Pairing a minibinder with the strand of a YadA-like anchor

A glycine-rich beta strand is an awkward thing to grip. It offers backbone hydrogen bonds but few side chains to hold, so a binder must match its geometry while also suiting the greasy and charged residues nearby. That is the problem posed by the C-terminal membrane anchor domain of a YadA-like trimeric autotransporter adhesin from Methylobacterium. All structures and outcomes here come from computation, and none has been measured in an experiment.

The target sequence is: MDRQAERFREGIALSGAITILPPNAGDRFAVSVGGAGYDGTGAASISVAARITADTLAYVGYARGPTQSLVKGGIGISFR

The starting binder, 84 residues long, is: MEIFMDIEVKPDRETGEVELNITLRVETPEGEVLVIDLNPFPPEARAEIFRILAEGEAGRARKIAEILRRYAPEDAEDFERLVN

The predicted pose of the binder on its target:
Amino acid sequence: MDRQAERFREGIALSGAITILPPNAGDRFAVSVGGAGYDGTGAASISVAARITADTLAYVGYARGPTQSLVKGGIGISFR
Amino acid sequence: MEIFMDIEVKPDRETGEVELNITLRVETPEGEVLVIDLNPFPPEARAEIFRILAEGEAGRARKIAEILRRYAPEDAEDFERLVN
Repeated sequence: MDRQAERFREGIALSGAITILPPNAGDRFAVSVGGAGYDGTGAASISVAARITADTLAYVGYARGPTQSLVKGGIGISFR
Repeated sequence: MEIFMDIEVKPDRETGEVELNITLRVETPEGEVLVIDLNPFPPEARAEIFRILAEGEAGRARKIAEILRRYAPEDAEDFERLVN
């Protein structure tokens, strides 16, 4: 087991910790706190999601592990 | 059906370099997930996909599929199968 493998596990936990909670109907924003673990490594997150239109959601989140951090954001749509 | 463009930024605190991962993610109501790596795409193609998602244009899945066919034809086939 080496440093590279531990960093990869932390990266997986960081990405998995970010949880997107869509705002409820009628609300514009939601705030989420999340966490994840992978093979002995963990990370925690906080994120904000915003409903831009009825179909469009945008978000940004920050996750922190023991040695690394990650910022994740995105934009997306839902439809039938 | 959901289509997201996700951007991850992970700084390397030892080197000061930044790891950037840009992906297109499709989730079906049945729970299927397709993730397409957009890092190899030209910056202008990634910006166009972002614009399509952000502006809610009509025919957005079709427009995204056209871009995918240009730069990732095998992923485009998978994308089209899921969004139809």

The binder's first strand lies antiparallel to the target's last, with binder M1, I3, M5, I7 and V9 pairing through the backbone with target F79, I77, I75, G73 and V71. Binder helices cover target I75 and I77, and acidic binder side chains meet target K72, R3 and R7. Each step makes replacements in the binder and is compared with the best design so far.

What happens with P11→R and R60→P? Predicted affinity increases. At the end of the binder's first strand, P11 only grazes target S69, whereas R11 forms a backbone hydrogen bond with it. Proline has no amide hydrogen to donate, so removing it plausibly lets the pairing run further. Nearby, binder R13 gains contact with target R64 and G65, and binder K10 reaches target L14 but loses its hydrogen bond to Q68. In the second helix, P60 rests on target I77 as R60 did. The replacements arrive together, so neither can claim the gain, and both are carried forward.

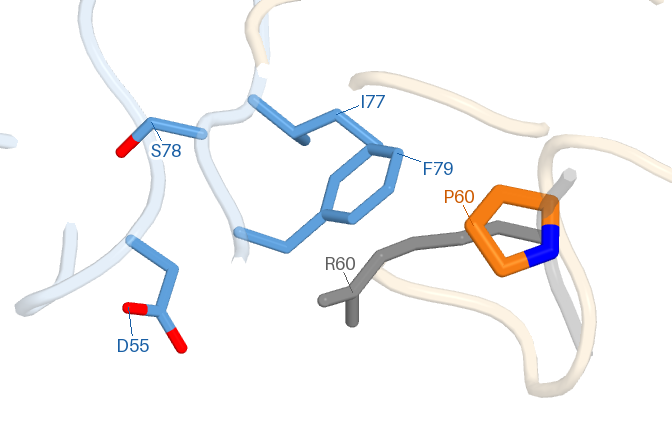
R60→P near target I77, S78 and F79, with the old side chain gray, the new one orange and target residues blue. Each close-up shows one of several predicted models, with close polar atoms joined by dashes; the description keeps to bonds found in a majority of the models.

How do E2→K and I7→W fare? The design scores about level, so neither is kept. Both positions are in the pairing strand. K2 leans on target S78 just as E2 did, while W7 keeps the backbone bond to target G73 and lays its ring over G73 and G74. Binder D6 loses contact with target K72. Covering the glycines brings no net benefit here.

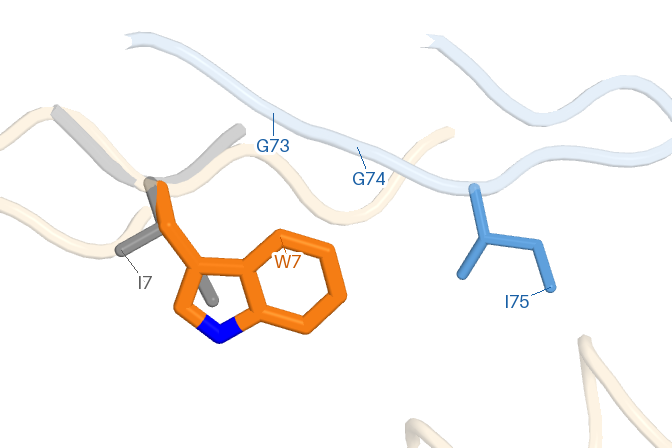
I7→W beside target G73, G74 and I75.

What does F4→W do in the same strand? It comes out ahead in the prediction. F4 sits against target L57, Y59, I75 and G76, and tryptophan keeps all of these while also reaching I20. A glycine leaves a hollow among larger neighbours, and the bigger ring probably fills this one more completely, burying more nonpolar surface. W4 joins the best design so far.

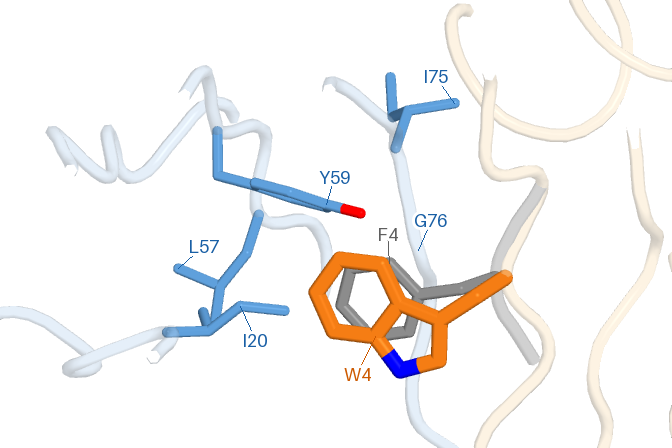
F4→W among target I20, L57, Y59, I75 and G76.

What about D6→E with I7→F? Predicted affinity is essentially unchanged. The longer E6 still hydrogen-bonds to target Y59 but gives up the contact D6 has with K72. F7 retains the backbone pairing and settles against target K72 and G73, while binder K10 slips off target L70. These gains and losses may cancel, and the pair is dropped.

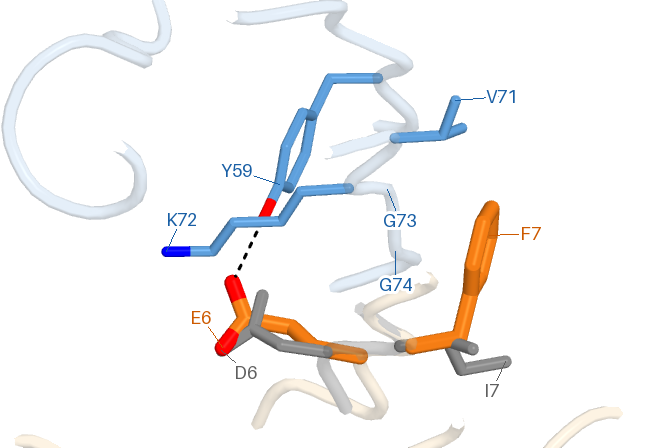
D6→E and I7→F near target Y59, K72, G73 and G74.

Where do E2→P and R13→Q lead? Predicted affinity decreases sharply, and both are discarded. P2 loses the close contact with target S78, and proline's constrained backbone generally suits a strand poorly. In the loop after that strand, R13 hydrogen-bonds to the backbone of target G65, P66 and Q68. Q13 loses these bonds, though it keeps those to T67 and S69 and avoids the like charge of R64. A new contact between binder V83 and target F79 does not compensate. This step alone cannot say which replacement does the damage.

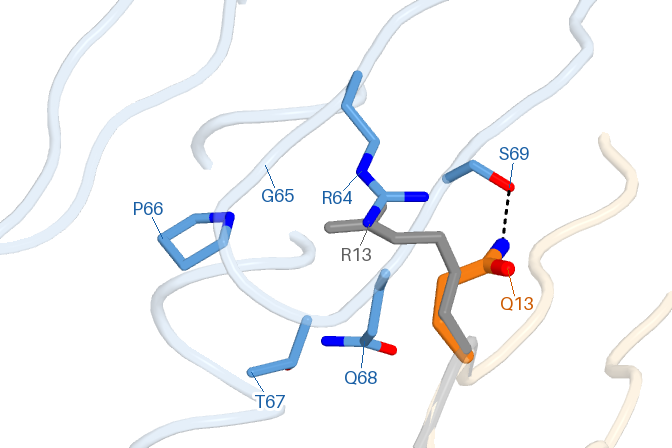
R13→Q beside the target stretch from R64 to S69.

And E2→K by itself? The prediction hardly moves, so E2 stays. Either side chain lies against target S78, which suggests that the sign of the charge matters little here.

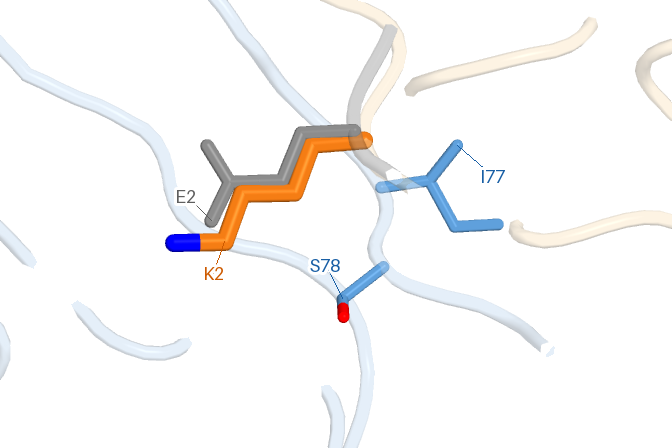
E2→K next to target I77 and S78.

How does the design respond to K63→E and I64→M? It performs about the same in silico. Both positions belong to the binder's second helix and have no lasting contact with the target before or after, so there is no interaction to gain or lose. Neither is adopted.

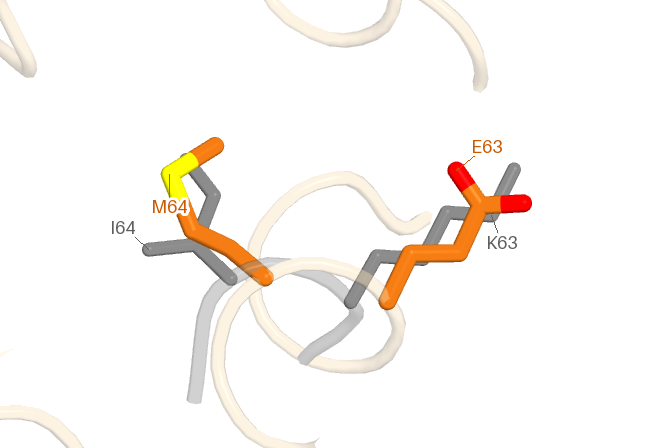
K63→E and I64→M, with no target residue close enough to be drawn.

What comes of E57→N? The score is a near tie, and E57 remains. This binder loop residue stays clear of the target whether it is charged or neutral. Binder P60 picks up a contact with target F79, without evident benefit.

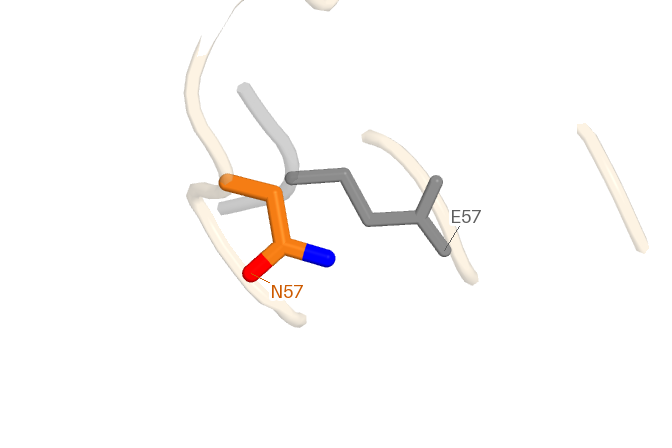
E57→N, with no target residue near enough to show.

What is the effect of R13→L and A54→S? Predicted affinity holds steady, and neither is kept. L13 still lies against target R64, T67 and Q68 and keeps the backbone bond to T67, but loses arginine's other hydrogen bonds. Binder K10 also leaves target L70. Position 54, in the first helix, only brushes target I75 in either form. Since leucine gives up even more bonds than glutamine did, the earlier large drop more likely stems from P2, although P2 is not tested alone.

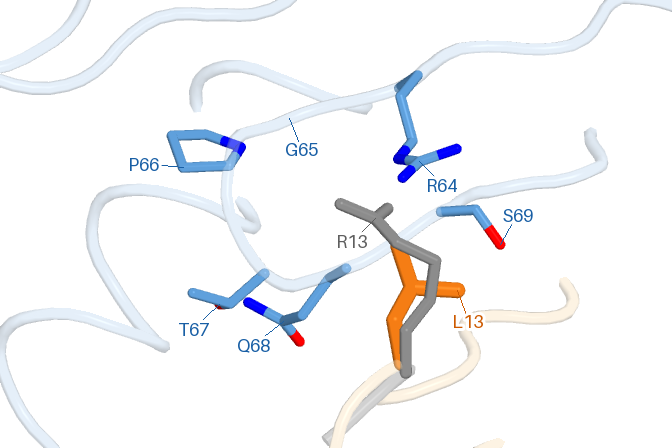
R13→L against target R64, T67, Q68 and their neighbours.

How do R11→Y and P60→K compare? They come out about even in the prediction and are set aside. Y11 makes the same backbone bond to target S69 as R11. K60 rests on target I77, which P60 now touches only lightly. This hints that the first step's gain owes more to losing proline at 11 than to either incoming side chain.

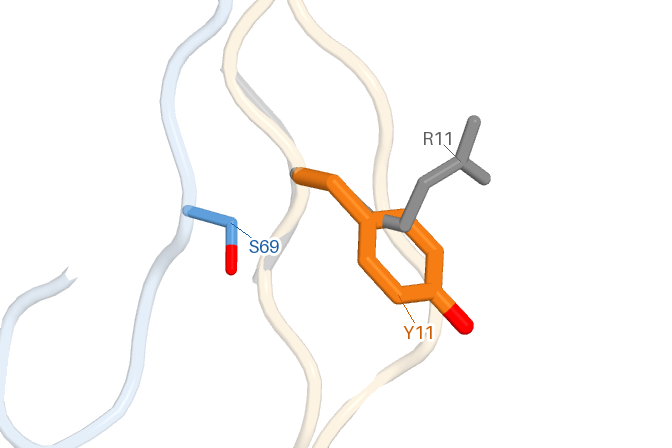
R11→Y alongside target S69.

What does I64→M do alone? The design scores much as before, so I64 stays. Methionine is a more flexible nonpolar side chain, but like isoleucine it finds no stable contact with the target from this helix position.

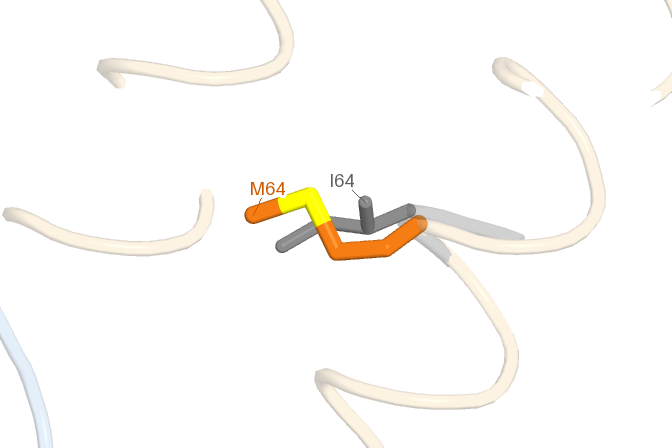
I64→M, with no target residue within drawing range.

What follows from P40→G? There is no real change in silico. Glycine would be expected to loosen this binder loop, but neither residue engages the target, and P40 is retained.

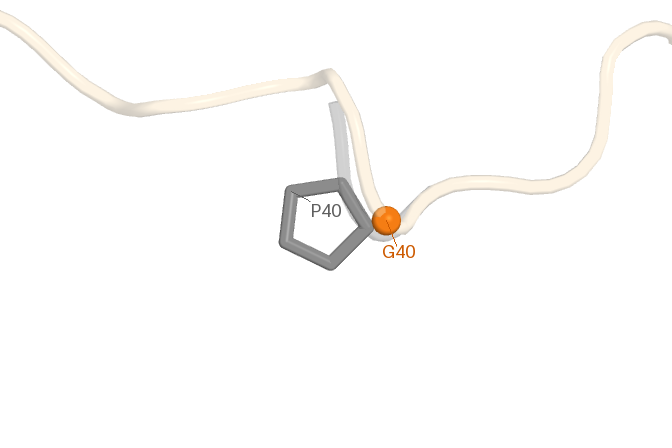
P40→G, with no target residue close enough to appear.

How do I7→N and K10→Y turn out? The pair outperforms the best design so far in silico. N7 keeps the strand pairing and adds a side-chain hydrogen bond to the backbone of target G73. K10 lies against target L14, Q68 and L70, whereas Y10 leaves Q68 and covers G11 along with both leucines. A flat ring plausibly suits this nonpolar patch, where the target's helix meets its strand, better than a flexible, charged lysine. Binder R13 also stops packing against target Q68. The credit is shared, and both replacements are carried forward.

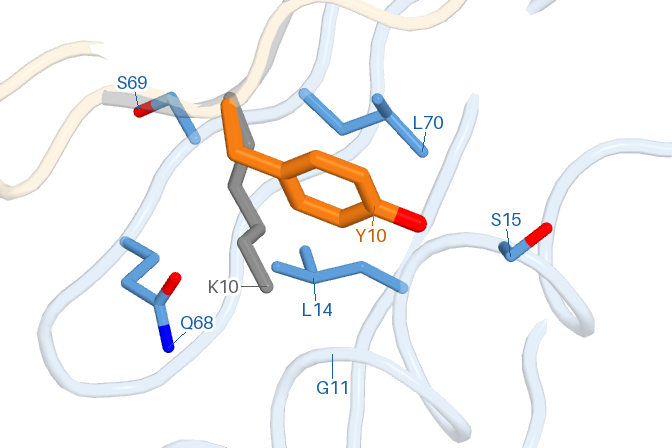
K10→Y near target G11, L14, Q68 and L70.

What happens with N7→F and V9→K? Predicted affinity stays about where it is, and neither is adopted. F7 trades asparagine's extra hydrogen bond for contact with target G74, and binder D6 loses touch with target K72. K9 pairs with target V71 as V9 does, a backbone bond that needs no particular side chain.

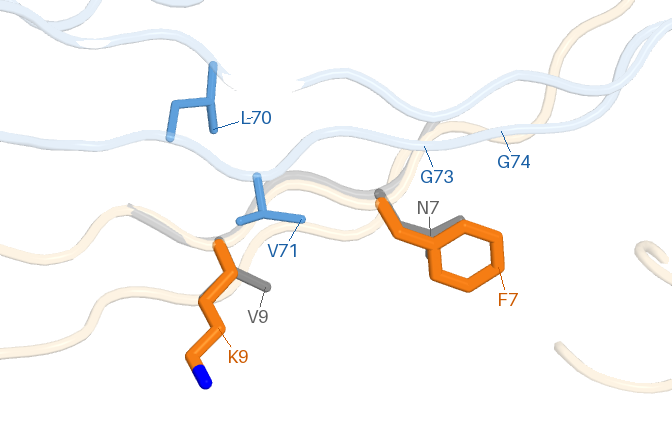
N7→F and V9→K opposite target L70, V71, G73 and G74.

And N7→F on its own? It scores about the same, so N7 stays. The strand pairing with target G73 survives, while the side-chain bond and binder D6's contact with target K72 disappear. Asparagine therefore seems dispensable, which points to Y10 as the likelier source of the gain they made together.

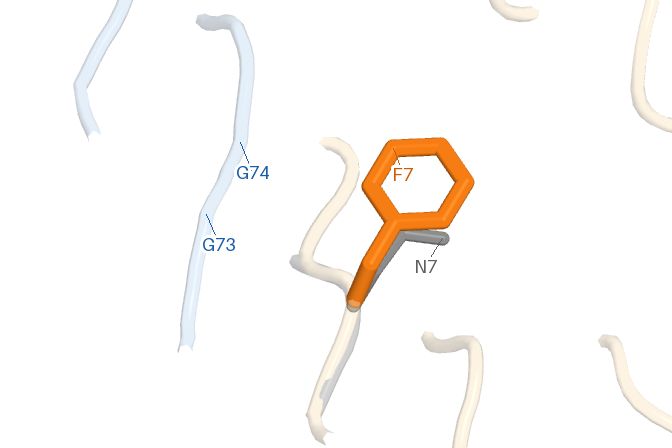
N7→F beside target G73 and G74.

How does E57→N fare now that N7 and Y10 are in place? It is neither superior nor inferior by the score. The loop position still has no steady partner on the target, and E57 is kept.

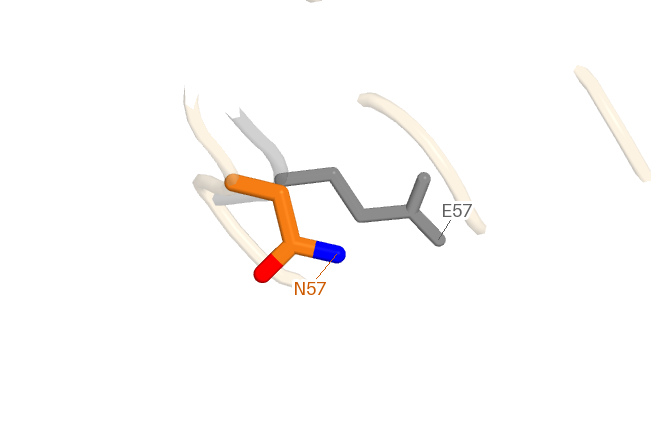
E57→N in the updated binder, with no target residue close enough to be drawn.

What does R11→Y do by itself? The prediction is close to a draw, and R11 remains. The backbone bond to target S69 persists, and binder R13 regains contact with target Q68. Such different side chains performing alike suggests that this position works through its backbone.

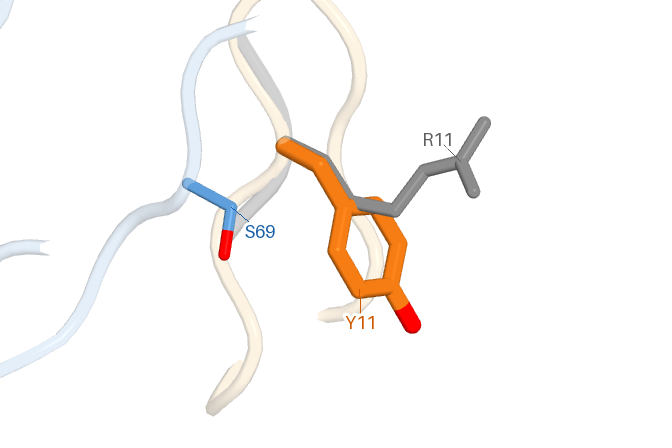
R11→Y in the updated binder, next to target S69.

What about M5→L with K63→E? Predicted affinity barely shifts, and neither is taken up. L5 preserves the strand's backbone bond to target I75, and helix position 63 remains out of contact with either charge.

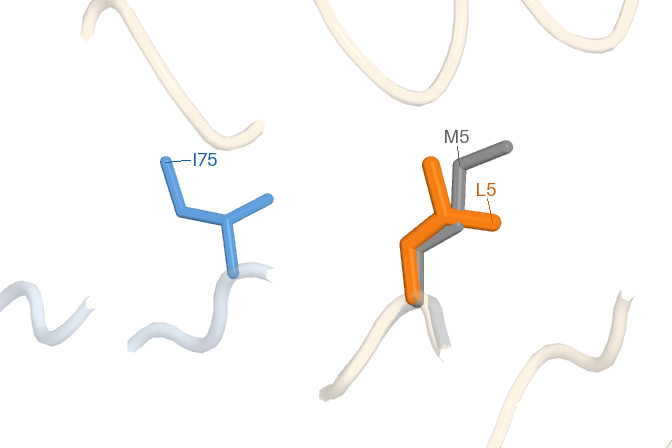
M5→L opposite target I75.

The best design overall carries F4→W, I7→N, K10→Y, P11→R and R60→P. It scores far above the starting binder, and its interface is predicted with confidence.

Its sequence is: MEIWMDNEVYRDRETGEVELNITLRVETPEGEVLVIDLNPFPPEARAEIFRILAEGEAGPARKIAEILRRYAPEDAEDFERLVN

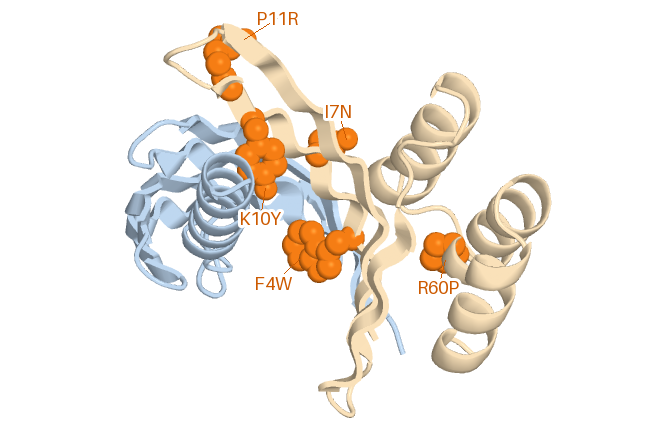
The final complex, with the target pale blue, the binder pale orange and the side chains that differ from the start as orange spheres.

The predictions favor, above all, an unbroken binder strand whose odd positions from 1 to 11 pair with the target from F79 back to S69. Side chains seem fairly free at 5, 7, 9 and 11, but proline is best avoided in this strand, as the results at 2 and 11 suggest. The best-supported side-chain preference is tryptophan at binder position 4, against target I20, L57, Y59, I75 and G76. Tyrosine at 10, over target G11, L14 and L70, is probably favored too.

Around that core, the model places acidic binder residues against the target's positive charges: E8 with K72, E14 with R3, and E17 and E19 with R7. Nonpolar binder M1, I3, F50, L53 and A61 cover target I75, I77 and F79. None of these is varied, so their importance is inferred from the structure alone. Binder R13 appears replaceable despite its hydrogen bonds, and the predictions give little reason to add bulk at 7 or to alter positions 40, 57, 63 and 64, which make no steady contact with the target.